# Substitutions in a minibinder against the DCD domain of soybean NRP-A

The target was the DCD domain of DCD domain-containing protein NRP-A from Glycine max.

Target sequence: ETIGGYIFVCNNDTMAENLQRQLFGLPPRYRDSVRTITPGLPIFLYNYSTHQLHGIFEAASFGGSNIDPTAWEDKKCPGESRFPAQVQVITRKVCEPLEEDSFRPILHHYDGPKFRLELSVPEALSLLDIFAN

Starting minibinder: EPHYTTLEELFALWRAIVKEKNEKLGKTSSKKKRKEIMQDALNKMTRIWQKFMKDWVAMRKAQS

The two are predicted to dock like this:
Amino acid sequence: ETIGGYIFVCNNDTMAENLQRQLFGLPPRYRDSVRTITPGLPIFLYNYSTHQLHGIFEAASFGGSNIDPTAWEDKKCPGESRFPAQVQVITRKVCEPLEEDSFRPILHHYDGPKFRLELSVPEALSLLDIFAN
Amino acid sequence: EPHYTTLEELFALWRAIVKEKNEKLGKTSSKKKRKEIMQDALNKMTRIWQKFMKDWVAMRKAQS
Repeated sequence: ETIGGYIFVCNNDTMAENLQRQLFGLPPRYRDSVRTITPGLPIFLYNYSTHQLHGIFEAASFGGSNIDPTAWEDKKCPGESRFPAQVQVITRKVCEPLEEDSFRPILHHYDGPKFRLELSVPEALSLLDIFAN
Repeated sequence: EPHYTTLEELFALWRAIVKEKNEKLGKTSSKKKRKEIMQDALNKMTRIWQKFMKDWVAMRKAQS
């Protein structure tokens, strides 16, 4: 199936590193899903400390495992990233971050506060439209 | 010079698809027909999305 975009996550401790490295990462369970990312795909960054969604980024690489194994390296397991499901990114457009109430209705939600990180085409189009104003 | 789909063109096409979908949905209560209408709209969105992504990647490659 065609995906429309992907949301990566961060917190206040990791956001600056994500942006400085131009590399986003997710925990190991996302490796297979992240591998479906191809260059140019819209990428967004959710900060779960602030509950804000940042965009608009795009994939600068295929998604993969341990593209930079030193990124978020686990001190107890050298050579292993804590967030090995990775993609290189570039900024497509610097936009004001979205508050959760603005983007929540667009996303596919599970039971509870979690939402699906892999975006359908309609979901990605809706997010892009909100960011573009 | 080839014409690359712009973001503005993408949004215009997408909004037209959504409008047509909603108009058709407003004319029927049949579950079967409504499902067909939603799938047709999704197929159209996927086609314009794929064209846009192809153009975007081509434009990015030409800039390198």

All structures and outcomes here came from computational prediction, and none was measured in an assay.

## The aromatic stretch of helix 2

Round 1 made the substitutions Trp49→Phe and Trp56→Lys in the binder's second helix, and the variant ranked as poorly as the start. Neither design could be placed reliably on the target, so there were no contacts to compare.

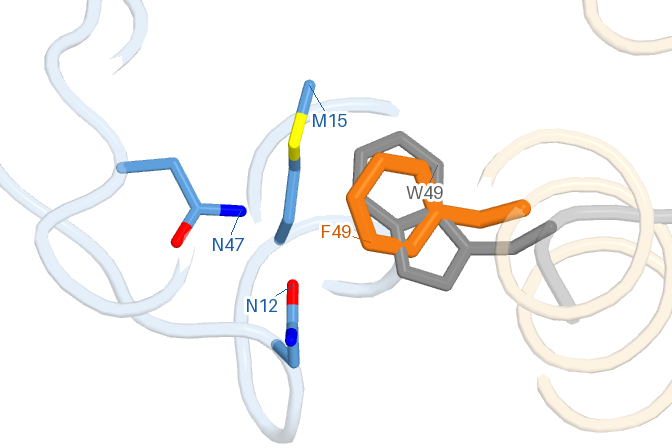
Binder Trp49→Phe with target Asn12, Met15 and Asn47, the old binder laid onto the new pose; in close-ups the old side chain is gray, the new one orange and target residues blue. Throughout, dashed lines are the polar contacts of just the one model drawn; the description keeps to bonds found in a majority of the models.

Round 2 combined Phe52→Asp with Val57→Trp and left the ranking just as low. Helix 2 exchanged a ring for a negative charge and gained a large ring further along, but still had no dependable position on the target.

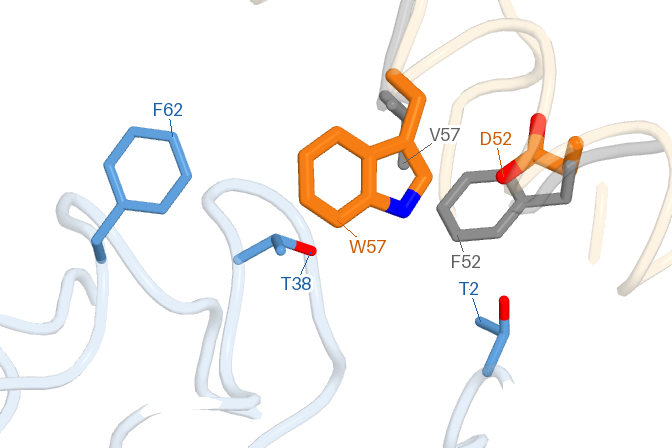
Binder Phe52→Asp and Val57→Trp with target Thr2, Thr38 and Phe62, the old binder overlaid on the new pose.

In round 3, Met45→Asp and Trp56→Lys brought no predicted change in binding. Both replaced hydrophobic side chains on helix 2 with charged ones, and the arrangement of the complex remained uncertain.

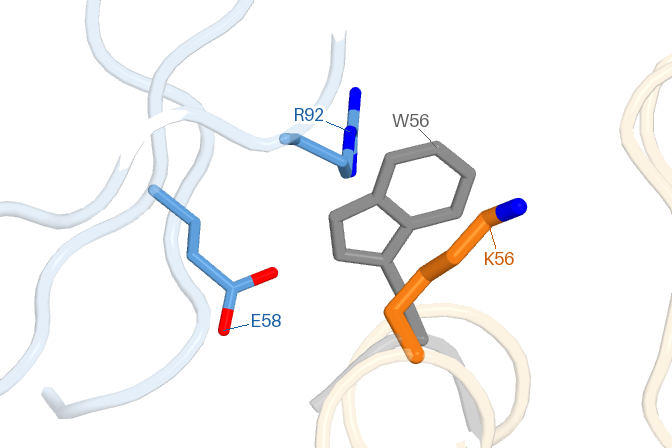
Binder Trp56→Lys with target Glu58 and Arg92, the old binder superimposed on the new pose.

Round 4 tested Trp56→Phe alone, which ranked neither better nor worse. A smaller aromatic ring here was not enough to settle the binder onto a site, and the start remained the working design.

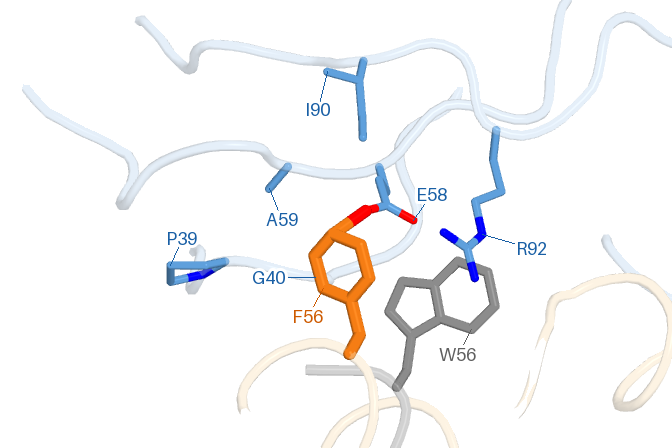
Binder Trp56→Phe among target Pro39, Gly40, Glu58, Ile90 and Arg92.

## Where the two helices meet the target

Round 5 paired Phe11→Leu in helix 1 with Trp56→Phe, and the combination was predicted to stabilize the complex. For the first time the binder had a credible placement. Its Leu11 lay against target Leu128 and Asp129, both in a helix, while its Phe56 touched target Pro39, Gly40 and Glu58, in a region of loop and strands.

Since Trp56→Phe alone had changed nothing, Leu11 made the difference, although it may have needed Phe56 beside it. Leucine perhaps fitted against the target helix more easily than a broad, rigid ring. Both substitutions entered the working design.

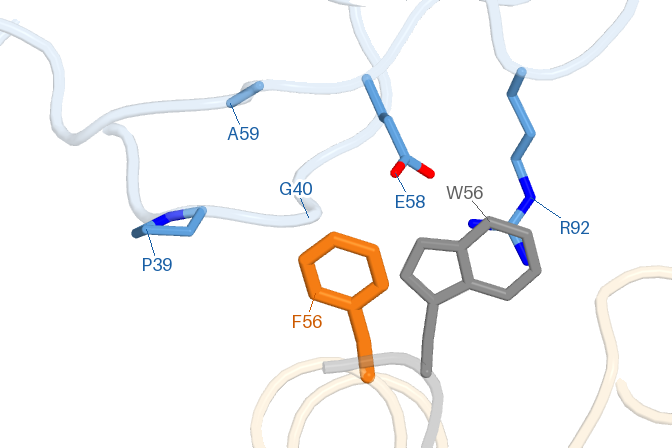
Binder Trp56→Phe beside target Pro39, Gly40, Glu58, Ala59 and Arg92.

Round 6 tried Trp49→Ile, which probably ranked worse and was not kept. Binder Trp49 had reached from helix 2 to target Gly4, Pro42, Val121 and Leu125, a largely nonpolar patch. With isoleucine, the binder's placement became uncertain again. Isoleucine is hydrophobic too, so any penalty may have come from its shape: it branches right next to the backbone, which restricts how it can pack from a helix.

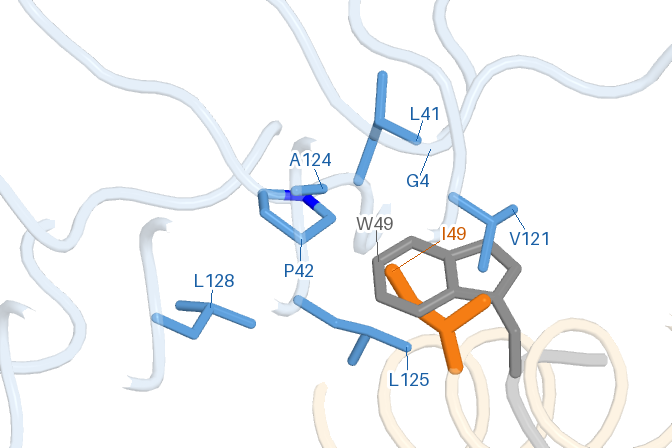
Binder Trp49→Ile with target Gly4, Pro42, Val121, Leu125 and their neighbours.

Leu7→Tyr and Arg60→Gln, in round 7, were predicted to impair binding severely. In the working design, Leu7 of helix 1 rested on target Leu128, and Arg60 of helix 2 formed a salt bridge with target Glu58. The variant gave no trustworthy complex. Tyrosine may have crowded a close contact between leucines, and neutral glutamine cannot form a salt bridge, but the paired change did not show which mattered.

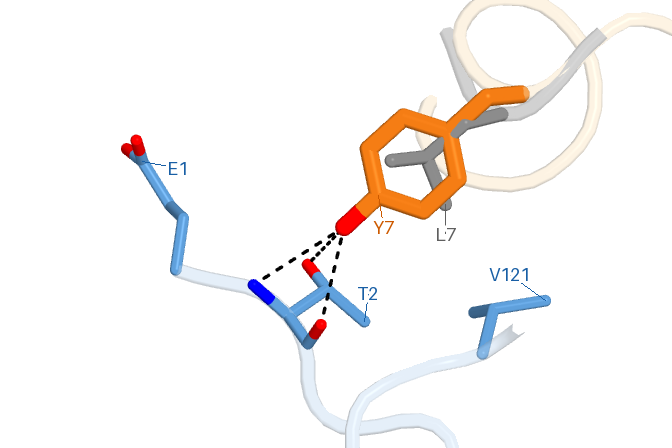
Binder Leu7→Tyr with target Glu1, Thr2 and Val121, the old binder laid onto the new pose.

Round 8 introduced Leu7→Tyr with Leu11→Tyr and ranked far worse. Both binder leucines had touched target Leu128, with Leu11 also meeting target Asp129, and without them the binder had no well-defined position. Together with round 5, this suggested that aromatic rings were too bulky for this face of helix 1, though neither tyrosine was tested alone. The working design kept both leucines.

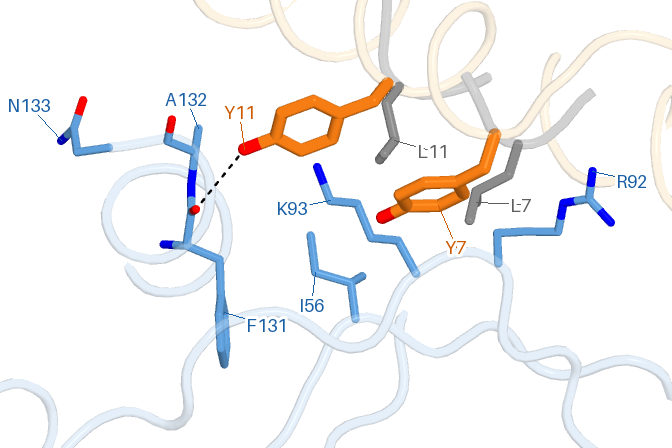
Binder Leu7→Tyr and Leu11→Tyr with target Ile56, Arg92, Lys93 and Phe131, the old binder overlaid on the new pose.

## The target's Glu58 and Arg92 and the neighbouring surface

In round 9, Phe52→Trp and Phe56→His were predicted to improve binding greatly. Binder Phe52 had touched only target Arg92. The larger Trp52 kept that contact and extended to target Pro42 and Leu128, spanning the strands and the helix. Binder His56 gave up the contacts of Phe56 with target Pro39 and Gly40, but lay against target Glu58 and Arg92 and formed hydrogen bonds to both.

Histidine offers a flat ring with nitrogens that can donate or accept hydrogen bonds, which plausibly suited these charged neighbours. This round could not divide the credit between the substitutions, and both were carried forward.

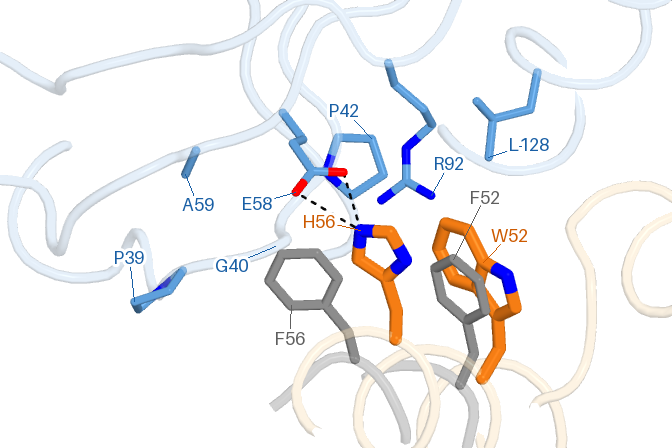
Binder Phe52→Trp and Phe56→His with target Pro39, Gly40, Pro42, Glu58, Arg92 and Leu128.

Round 10 made Trp49→Thr and Met53→Leu, a pair predicted to destabilize the complex strongly. Binder Trp49 had covered the nonpolar patch around target Val121, while Met53, one helical turn away, lay on target Gly40 and Leu41. No reliable contacts could be read for the variant, which was dropped. Threonine is small, polar and branched like isoleucine, and leucine lacks methionine's flexible reach, so either could have been responsible.

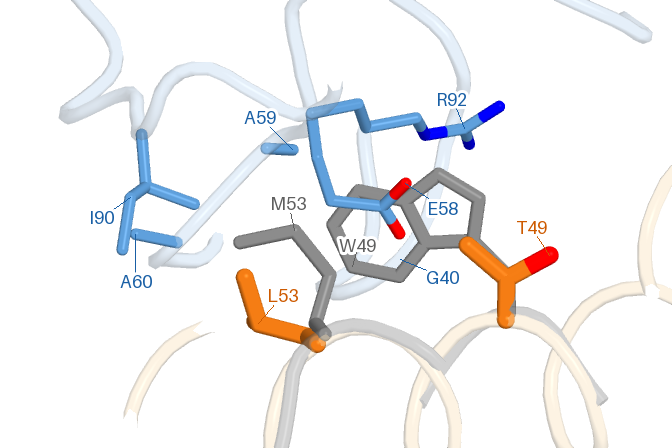
Binder Trp49→Thr and Met53→Leu with target Gly40, Glu58, Ile90 and Arg92, the old binder superimposed on the new pose.

With Trp14→Phe and Arg60→Met, round 11 ranked far below the working design. Binder Trp14, on helix 1, had spread across target Leu125, Ser126 and Asp129, and binder Arg60 had paired with target Glu58. The variant no longer docked convincingly and was set aside. A smaller ring may have covered too little of the target helix, or the lost charge may have mattered. As in round 7, the effect of replacing Arg60 could not be separated from that of a helix 1 substitution.

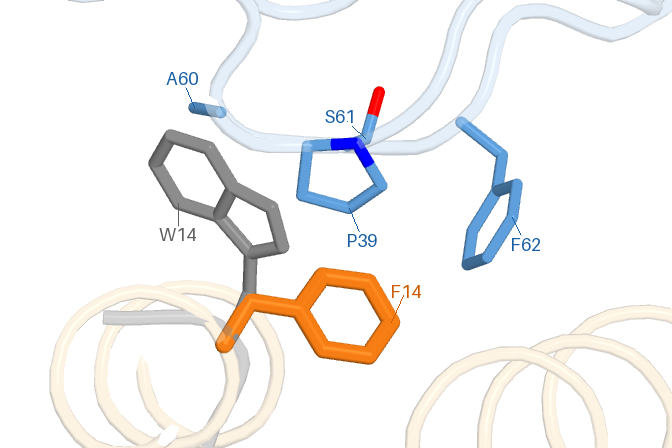
Binder Trp14→Phe with target Pro39, Ala60, Ser61 and Phe62, the old binder laid onto the new pose.

## The nonpolar surface from target Val121 to Leu128

Round 12 tested Trp49→Leu by itself, and it ranked far better. Binder Leu49 kept the contacts with target Gly4 and Val121 but lost those tryptophan had made with target Pro42 and Leu125. New packing appeared further along helix 2: binder Met53 reached target Pro42, binder Val57 met target Pro39, and binder Arg60 lay against target Ile90.

One reading is that the bulky tryptophan had held the helix slightly away from the surface and leucine let it settle. Smaller size alone could not explain the gain, because isoleucine is the same size and had probably ranked worse, albeit in an earlier background. Leucine branches one carbon further from the backbone and generally suits helices better. It joined the working design.

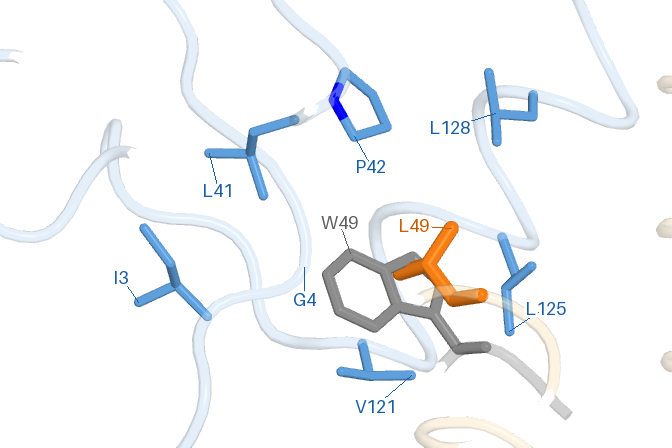
Binder Trp49→Leu among target Ile3, Gly4, Leu41, Pro42, Val121, Leu125 and Leu128.

Round 13 made the single substitution Trp52→Phe, which was predicted to impair binding. In the working design, Trp52 now touched target Arg92 and Leu128, whereas phenylalanine reached only Arg92. The variant gained a hydrogen bond from binder Arg15 to target Asn133 and a contact between binder Leu49 and target Pro42, but these did not compensate. Tryptophan therefore contributed in its own right, probably because its longer ring system bridged to target Leu128, and it was retained.

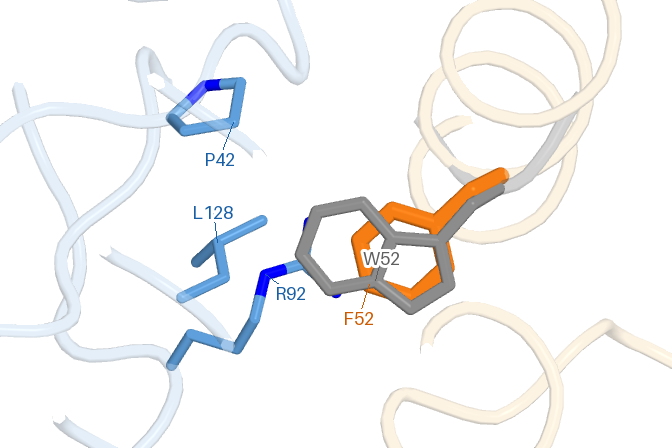
Binder Trp52→Phe with target Pro42, Arg92 and Leu128.

In round 14, Leu7→Pro and Leu11→Lys produced a large predicted destabilization. Binder Leu7 had sat against target Leu128 and Ala132, and binder Leu11 against target Leu128 and Asp129. The variant could not be positioned with any certainty and was not kept. Proline may have distorted helix 1, since it lacks a backbone amide hydrogen. Lysine could in principle pair with target Asp129, but would also bring a charge next to nonpolar Leu128. Their separate effects were unresolved.

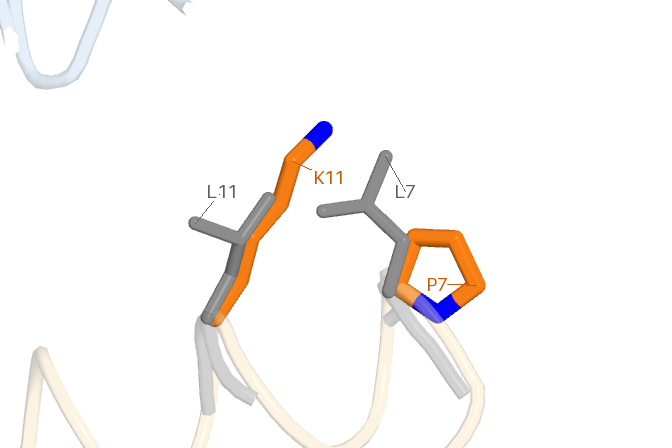
Binder Leu7→Pro and Leu11→Lys, the old binder overlaid on the new pose, with no target residue near enough to be drawn.

## The interface as a whole

The best design overall was the one from round 12. It ranked far better than the start, had a confidently predicted interface, and differed from the start by Phe11→Leu, Trp49→Leu, Phe52→Trp and Trp56→His.

Its sequence: EPHYTTLEELLALWRAIVKEKNEKLGKTSSKKKRKEIMQDALNKMTRILQKWMKDHVAMRKAQS

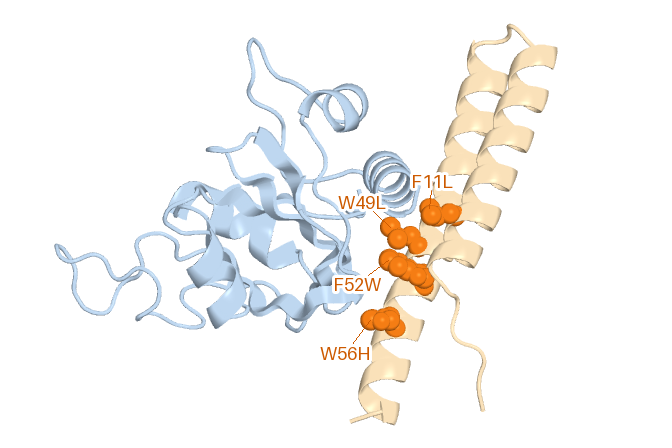
The whole final complex, with the target pale blue, the binder pale orange and the side chains that differ from the start as orange spheres.

On binder helix 1, the predictions favored leucines at positions 7 and 11 against target Leu128. Beside them, binder Trp14 covered target Leu125, Ser126 and Asp129, and binder Arg15 formed a salt bridge with that same aspartate.

On helix 2, they favored leucine at 49 against target Gly4 and Val121, and tryptophan at 52 between target Arg92 and Leu128. These preferences had the clearest support, coming from single substitutions. A polar ring at 56, hydrogen-bonded to target Glu58, and a flexible methionine at 53, over target Gly40 to Pro42, were supported only by paired changes. Binder Arg60 ended up against target Ile90 without its earlier salt bridge, so that charge pair did not appear essential.

The predictions argued against tryptophan at binder position 49, probably also against branching next to the backbone there, and against phenylalanine at 11 or 52. On the weaker evidence of paired substitutions, they also disfavored tyrosine or proline at 7, tyrosine or lysine at 11, a smaller ring at 14, leucine at 53, and glutamine or methionine at 60.